# Changing a minibinder against an McjB C-terminal domain-containing protein

The target was a gammaproteobacterial protein annotated as containing the C-terminal domain of McjB, the microcin J25-processing protein. The sequence used may be just one domain of it.

Target sequence: MINEEWFSELETVLFVLEGCQVDCDGMTYLVSHLLKQANVEHCCMFGYVTEKSSGDVVTPHCWITLPGDYIVDLRLRMWLGDFDHIPHGVFKSSCTPDIVYEGKGLRDSNLDVDTLDMMSDGRLSHVKVPSLFY

The binder was an 85-residue minibinder.

Starting sequence: MKKSSSTYLFYFSVFVFKKDKNGKMIFEDSLVFVFLKLLDDDDDEAVEEAIEEIKEIMEEYVEEGIIDEDFKENIVIRAVLLKKN

Modelled complex:
């Protein structure tokens, strides 16, 4: 059972990774690893993101899609600015109609745990994805 | 004797594009490569060496049918140097 509180809890724990030195692709690989450990269905995506009101386009960009039309993106503000109207964290795509994601599924990265740990500067072991069941 | 050698982690994301009928770039594929390099003094040289190795691997992937040769000309490589040790 996935409820909206689970997505908020997920966002809170993923913010531990905000300080990592990786860009959107590395962040996507890190989060996907954590979701796989918790047996959470998701898709890793790459493509571009358009802010319709400005016409600005971010490409290449990487993100995660979750069930229920949720997106995980901790790196869009790096390119569009640290503003409240630019989404950040775990959010439902229908709540940000000015921000349009278009893309294709990523191949499996084959990154091992040691590489992922180094990419996160050791933060990976401090993140526990909330349980979906219960 | 030289004790200042460092190990650097690089990862490379390679994004493969194709143009549609209107000339718009569309995303077709992605590849990830990871290299650990021992550097004495020049991380720019290490990045260039890794990029050449990636190109060689991509040629093997074309031969194996993993990627199409037409996609080799429309790539973006994002390289990240992650310090370690």
């Amino acid at each position: 059972m996935i409820n909206e509180e689970w997505f908020s809890e997920l966002e809170t724990v993923l913010f531990v990774l905000e300080g990592c030195q990786v860009d959107c692709d590395g962040m996507t690989y890190l989060v996907s690893h954590l979701l796989k450990q918790a047996n959470v269905e998701h898709c890793c995506m790459f493509g571009y993101v358009t802010e319709k009101s400005s016409g600005d386009v971010v490409t290449p960009h990487c993100w995660i899609t979750l069930p229920g039309d949720y997106i995980v993106d901790l790196r869009l503000r790096m390119w569009l600015g640290d503003f409240d109207h630019i989404p950040h964290g775990v959010f439902k795509s229908s709540c940000t109609p000015d921000i349009v994601y278009e893309g294709k599924g990523l191949r499996d990265s084959n990154l091992d745990v040691d590489t992922l740990d180094m990419m996160s500067d050791g933060r990976l072991s401090h993140v526990k994805v909330p349980s979906l069941f219960y | 004797m030289k004790k200042s050698s460092s190990t650097y982690l690089f990862y490379f994301s390679v994004f493969v594009f194709k143009k549609d009928k209107n000339g718009k770039m569309i995303f077709e594929d992605s590849l990830v490569f990871v290299f650990l390099k021992l550097l004495d003094d020049d991380d720019d040289e290490a990045v260039e060496e890794a990029i050449e190795e990636i190109k060689e691997i991509m040629e093997e992937y074309v031969e194996e049918g993993i990627i199409d040769e037409d996609f080799k000309e429309n790539i973006v490589i994002r390289a990240v140097l992650l310090k370690k040790n």

The site spanned helices, strands and loops of the target, mixing hydrophobic residues (Phe46, Pro60, Met118, Met119) with charged ones (Asp23, Asp25, Lys104). The binder met it with three strands and nearby loops.

All structures and outcomes here were computed, and none was checked by experiment. Each trial was built on and compared with the reference, the best design up to that point, which began as the starting sequence. Changes always refer to the binder.

## Trial 1: Ser13

Changing serine 13 to methionine, in the first strand, was predicted to impair binding. The serine had hydrogen-bonded to target Asp25 and Tyr29, whereas the variant could not be placed reliably. The longer side chain probably lacked room.

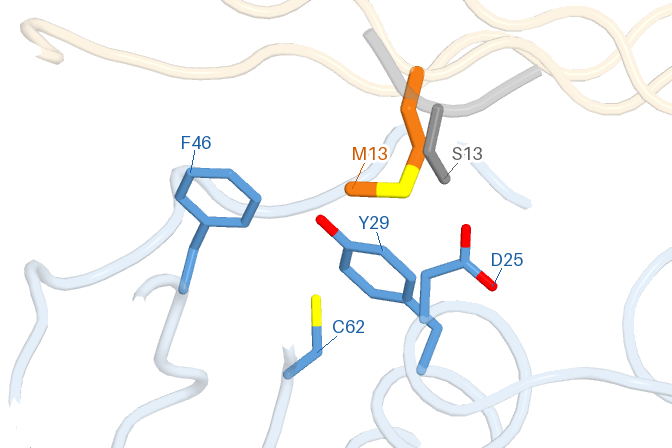
Serine 13 to methionine near target Asp25, Tyr29, Phe46 and Cys62, with the old side chain gray, the new one orange and target residues blue. In every panel, a dashed line is a polar contact in that particular model; the discussion ignores those that don't recur across predictions.

## Trial 2: Lys24 and Val76

Lysine 24 to isoleucine, in a loop, with valine 76 to alanine, in the third strand, left computed binding about level. The lysine had grazed target Tyr48 and Glu102, and isoleucine grazed only Tyr48. Alanine gave up the valine's packing on target Pro60. The binder shifted, with its Phe27 moving from Pro60 to target Gly103 and Lys104, which may have offset the losses. The reference stayed.

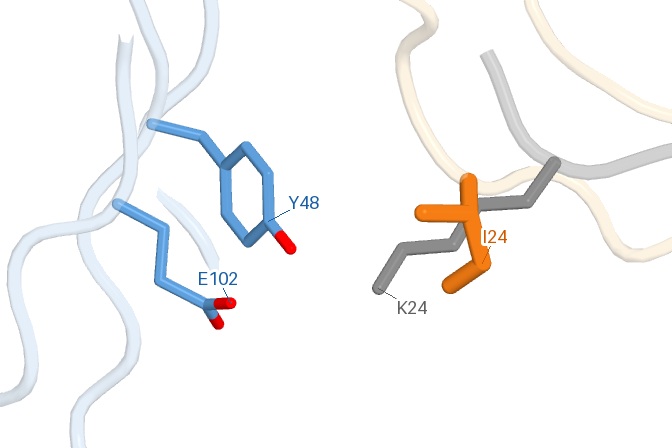
Lysine 24 to isoleucine, with target Tyr48 and Glu102.

## Trial 3: Phe15

With phenylalanine 15 changed to alanine, computed binding went down. This first-strand ring had rested against target Phe46, Pro60 and Cys62, and without it no dependable arrangement emerged. A methyl group was presumably too small to cover that hydrophobic patch.

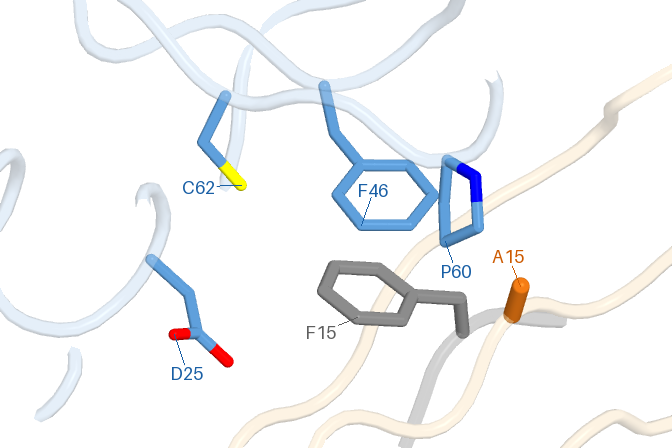
Phenylalanine 15 to alanine, with target Asp25, Phe46, Pro60 and Cys62.

## Trial 4: Glu28

Glutamate 28 to tyrosine was predicted to be harmless, though no improvement, and was not kept. This loop residue lost its salt bridge to target Lys104 but retained a backbone hydrogen bond to it. The charge pair therefore seemed dispensable, as exposed ones often are.

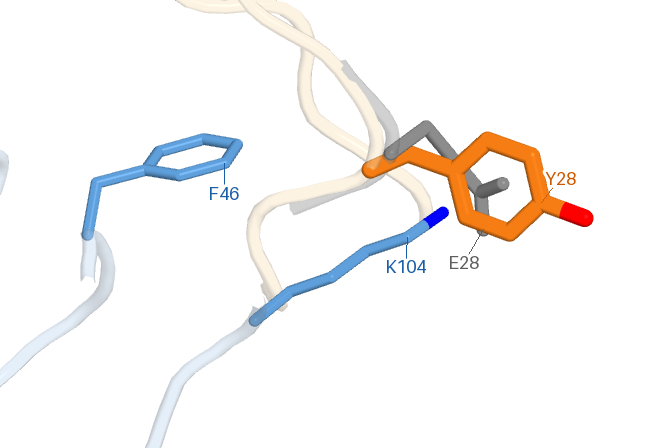
Glutamate 28 to tyrosine, with target Phe46 and Lys104.

## Trial 5: Lys84

Lysine 84 to tryptophan, at the end of the third strand, came out behind in the prediction. The lysine had made no consistent contact with the target, yet the variant's position on the target became uncertain. The contacts did not explain this.

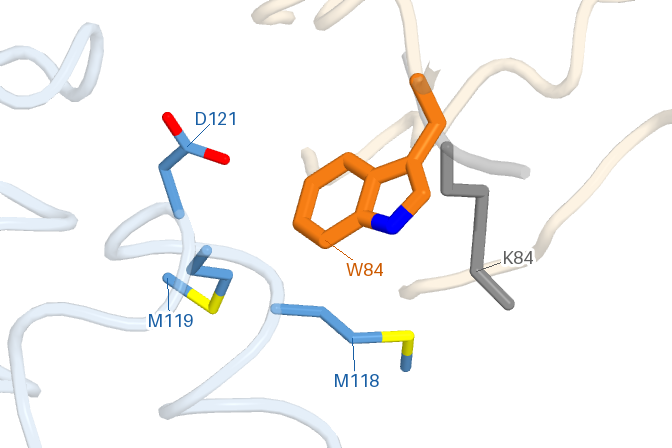
Lysine 84 to tryptophan, with target Met118, Met119 and Asp121.

## Trial 6: Phe15 and Asp29

Together, phenylalanine 15 to tyrosine and aspartate 29 to glutamate were predicted to diminish binding. The ring had lain on target Phe46, Pro60 and Cys62, and the loop aspartate had formed a salt bridge with target Arg107. The variant yielded no trustworthy complex. Burying a hydroxyl or lengthening the acid could each have been costly, and the trial did not separate them.

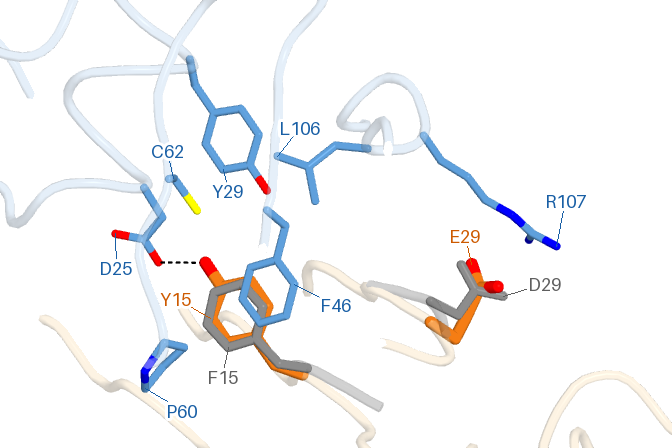
Phenylalanine 15 to tyrosine and aspartate 29 to glutamate, with target residues including Phe46, Pro60, Cys62 and Arg107.

## Trial 7: Glu28 and Lys83

Glutamate 28 to aspartate and lysine 83 to arginine came out ahead in the prediction, and both entered the reference. The shorter loop acid kept the salt bridge to target Lys104 but lost the backbone hydrogen bond. In the third strand, arginine brushed target Met118, where lysine had held no lasting contact.

The binder also shifted. Its Phe17 reached target Phe46, its Phe27 traded target Pro60 for Gly103 and Lys104, and its Phe15 left target Cys62. A similar shift had brought no gain in trial 2, so the cause was unclear, and neither change could be credited alone.

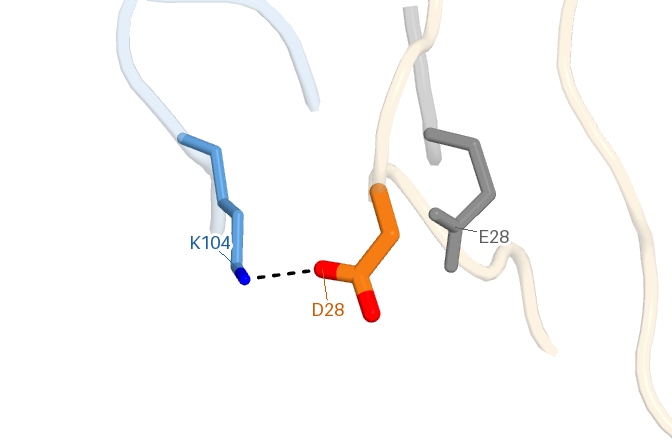
Glutamate 28 to aspartate, with target Lys104.

## Trial 8: Ser13

Serine 13 to histidine was predicted to impair binding severely. The serine had hydrogen-bonded to target Asp25, and the variant had no well-defined placement. Histidine can also donate hydrogen bonds, which suggested that its bulk was the problem.

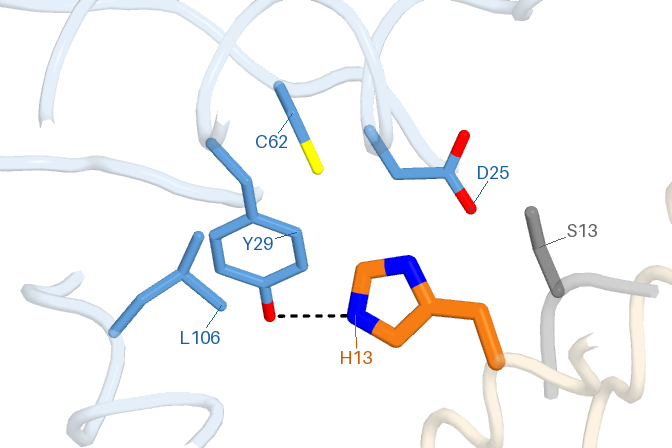
Serine 13 to histidine, with target Asp25, Tyr29, Cys62 and Leu106.

## Trial 9: Ser13

When serine 13 was changed to lysine, computed binding went down sharply. A positive charge might have complemented the serine's partner, target Asp25, but no convincing complex formed. Limited space again seemed to outweigh chemistry.

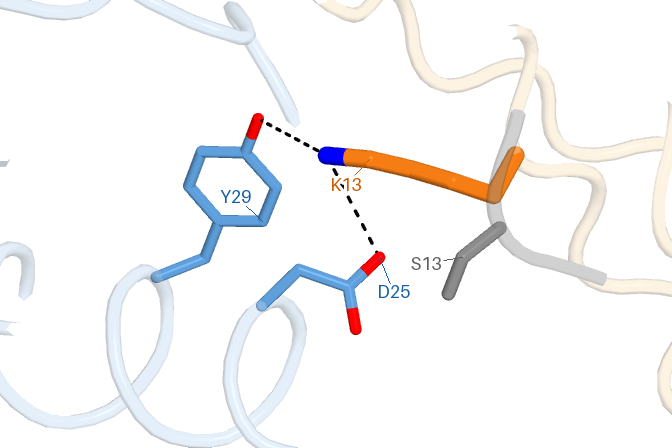
Serine 13 to lysine, with target Asp25 and Tyr29.

## Trial 10: Tyr11 and Ser30

Tyrosine 11 to phenylalanine, with serine 30 to phenylalanine, made little difference in the prediction, and neither was kept. Without its hydroxyl, the first-strand ring lost its hydrogen bonds and packing with target Asp25 and Gly26 but stayed on Met119. In the loop, Phe30 extended the serine's contact with target Phe46 to Lys104 and Leu106. The added packing may have balanced the lost bonds.

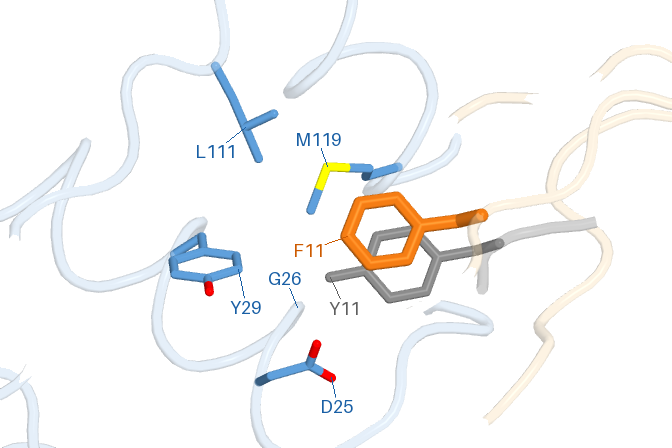
Tyrosine 11 to phenylalanine, with target residues including Asp25, Gly26 and Met119.

## Trial 11: Val16 and Val80

The combination of valine 16 to glutamate and valine 80 to tyrosine was predicted to be harmful. In the first strand, position 16 lost a faint contact with target Phe46. In the third, Tyr80 exchanged the valine's packing on target Gln21 for Asp23 and Met78, hydrogen-bonding to Asp23. Binder Arg78 meanwhile lost its hydrogen bond to the backbone of target Pro60. The tyrosine may have disturbed that arginine, or glutamate may have suited the strand poorly.

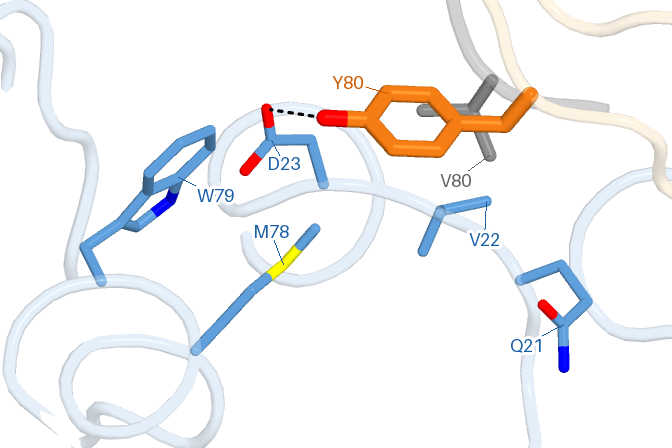
Valine 80 to tyrosine, with target residues including Gln21, Asp23 and Met78.

## Trial 12: Val32

Valine 32 to isoleucine, in the second strand, was predicted to boost binding and became part of the reference. Both residues packed against target Phe46 and Leu106, so the extra methyl group probably filled that hydrophobic space better while retaining a strand-friendly branched shape. Binder Phe17 moved from Phe46 to target Thr59. The gain came even though the salt bridge from binder Asp28 to target Lys104 disappeared.

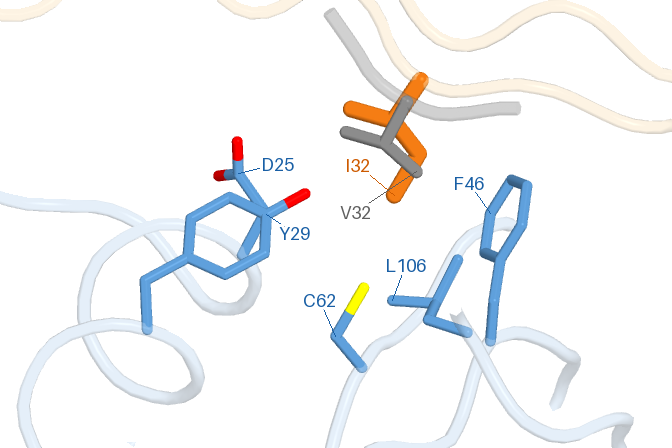
Valine 32 to isoleucine, with target residues including Phe46 and Leu106.

## Trial 13: Leu82

Leucine 82 to valine came out far behind in the prediction. The third-strand leucine had packed on target Met119, while valine only skimmed Gln21, Met118 and Met119. Across the interface, binder Phe17 and Met25 lost target Thr59. The shorter side chain apparently fitted too loosely to hold the binder in position.

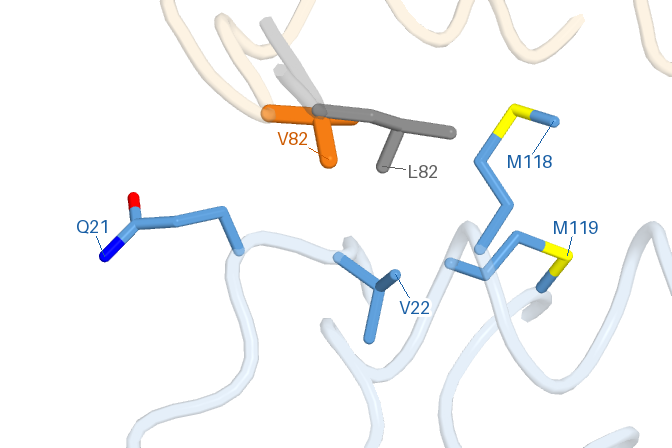
Leucine 82 to valine, with target Gln21, Val22, Met118 and Met119.

## Trial 14: Leu82

Changing leucine 82 to phenylalanine was predicted to diminish binding greatly. The ring kept target Met119 and added Gln21, but binder Phe17 left target Thr59 and Pro60, and binder Met25 left target Phe46. New contacts from binder Tyr11 and Ile32 did not make up for this. With smaller and larger replacements both behind, the spot appeared to favor leucine's particular shape.

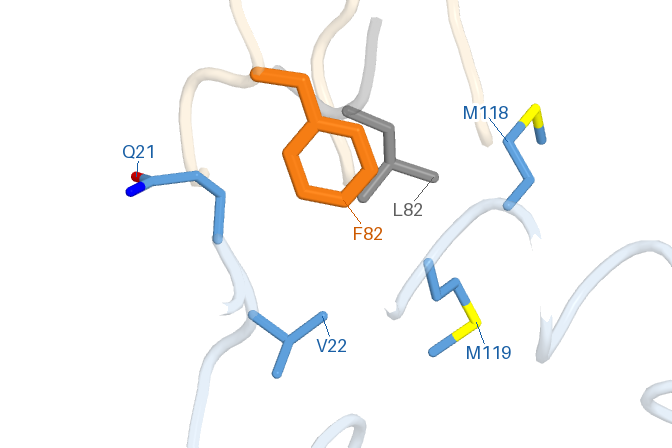
Leucine 82 to phenylalanine, with target Gln21, Val22, Met118 and Met119.

## Trial 15: Val34

Valine 34 to alanine lowered computed binding. The second-strand valine had leaned on target Leu111, which alanine no longer touched consistently, and binder Phe17 and Met25 again lost target Thr59. Reduced hydrophobic contact, and perhaps alanine's weaker preference for strands, were plausible causes.

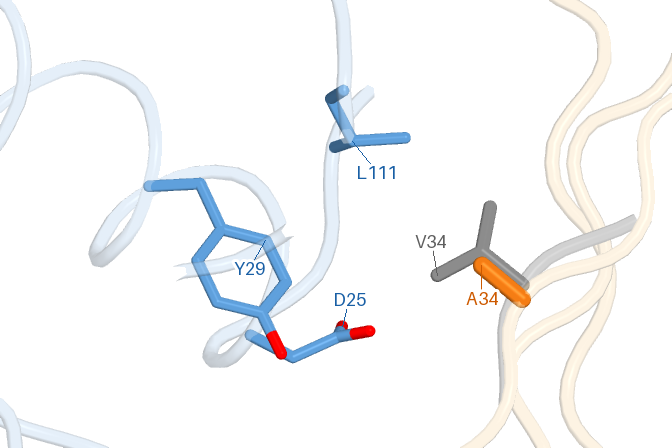
Valine 34 to alanine, with target Asp25, Tyr29 and Leu111.

## Trial 16: Val76

With valine 76 changed to glutamate, computed binding went up, and the change was carried forward. Both side chains made only glancing contact with target Pro60. The gains lay in a binder loop, where Lys19 packed on target Thr59 and the backbone of Gly23 hydrogen-bonded to it. The glutamate may have helped position that loop, but its own contacts did not show how.

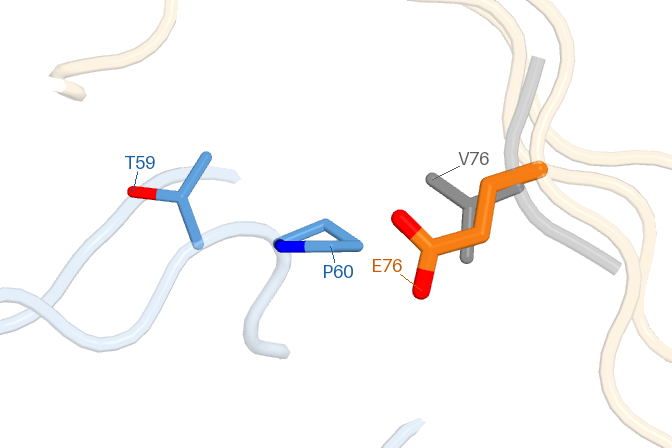
Valine 76 to glutamate, with target Thr59 and Pro60.

## Trial 17: Arg83

Arginine 83 to valine was predicted to be very harmful. A light touch on target Met118 vanished and the binder shifted, its Phe17 leaving target Thr59 and Pro60 for Phe46 and its Lys19 also leaving Thr59. So faint a contact hardly accounted for the drop, suggesting that arginine's length or charge mattered indirectly.

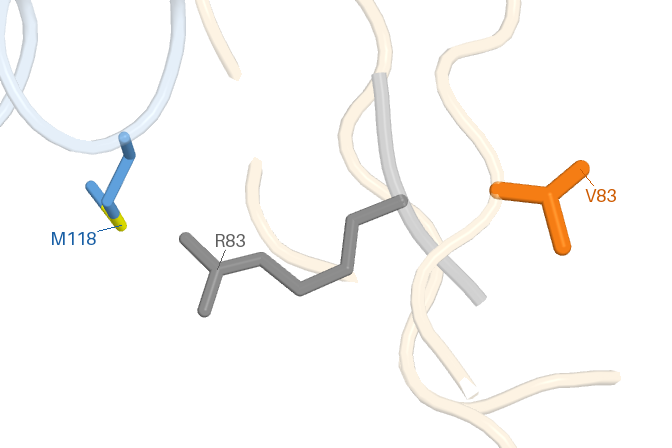
Arginine 83 to valine, with target Met118.

## Trial 18: Ser13 and Leu81

Serine 13 to alanine, together with leucine 81 to lysine, was predicted to be neutral, so the reference stood. Alanine lost the hydrogen bond to target Asp25 and only just reached that residue, while binder Tyr11 gained packing on it. In the third strand, lysine grazed target Gln21 as leucine had. Barring compensation between the changes, small size seemed to matter more than the hydroxyl at position 13.

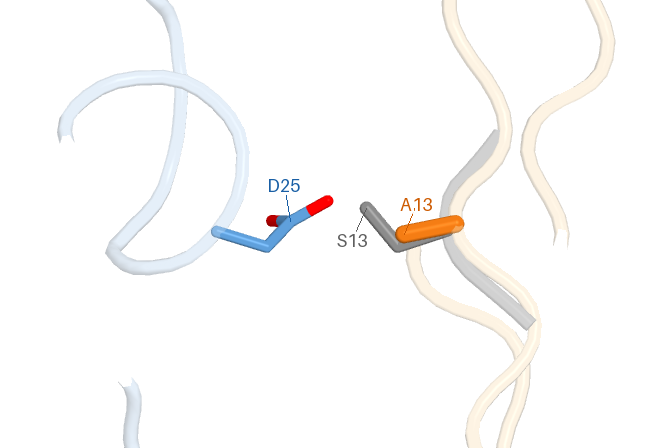
Serine 13 to alanine, with target Asp25.

## Trial 19: Phe71

Phenylalanine 71 to glutamate, in a loop, was predicted to impair binding. Neither residue made sustained contact with the target, yet binder Phe17, Lys19 and Gly23 all lost target Thr59. The ring may have supported the binder's own fold, a role a charged side chain would fill poorly.

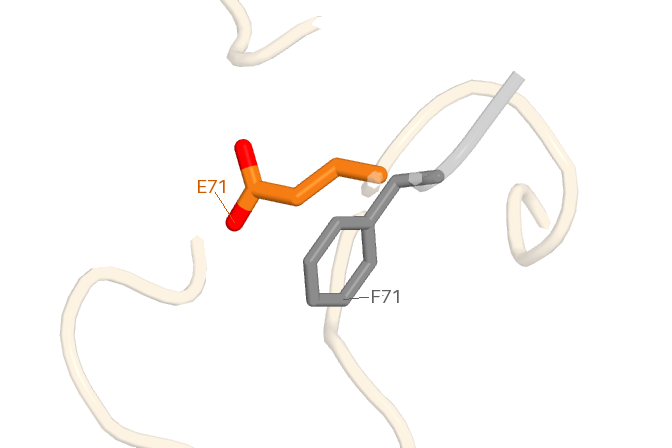
Phenylalanine 71 to glutamate, with no target residue close enough to be drawn.

## The final design

The best design overall came from trial 16. It carried glutamate 28 to aspartate, valine 32 to isoleucine, valine 76 to glutamate and lysine 83 to arginine. It came out far ahead of the starting design in the prediction, with a confidently modelled interface.

Final sequence: MKKSSSTYLFYFSVFVFKKDKNGKMIFDDSLIFVFLKLLDDDDDEAVEEAIEEIKEIMEEYVEEGIIDEDFKENIEIRAVLLRKN

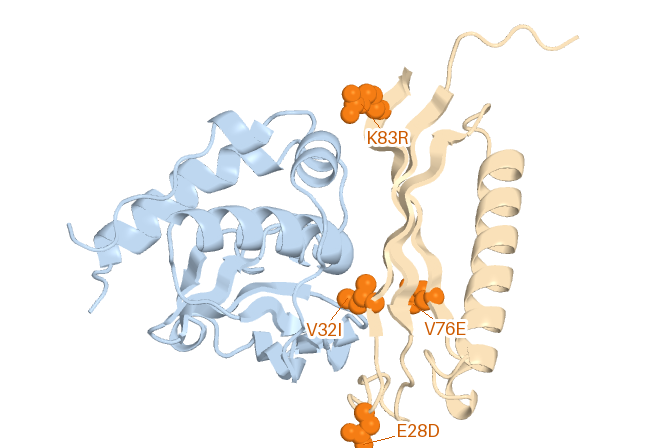
The whole final complex, with the target pale blue, the binder pale orange and side chains that differ from the start as orange spheres.

## What this target wants from a binder

The predictions favored well-fitted hydrophobic side chains on the binder's strands: Phe15 against target Phe46 and Pro60, Ile32 against Phe46 and Leu106, and Leu82 against Met119. Valine was preferred to alanine at binder position 34. Facing target Asp25, they favored a small residue at position 13, either serine or apparently alanine.

They also tended to favor designs in which the binder loop carrying Phe17, Lys19, Gly23 and Met25 lay against target Thr59. Glu76, Arg83 and Phe71 were preferred to the valine, valine and glutamate tried there, respectively, despite little or no direct contact. The final model also placed binder Tyr11 on target Asp25 and Met119, Phe27 on Tyr48 and Glu102 through Lys104, and Arg78 in a salt bridge with Asp23, though no trial tested these residues alone. The salt bridge to target Lys104 appeared optional.

The predictions argued against bulk at binder position 13, alanine at 15, valine or phenylalanine at 82, and tryptophan at 84. They also cautioned against treating a residue as free to change merely because it did not touch the target.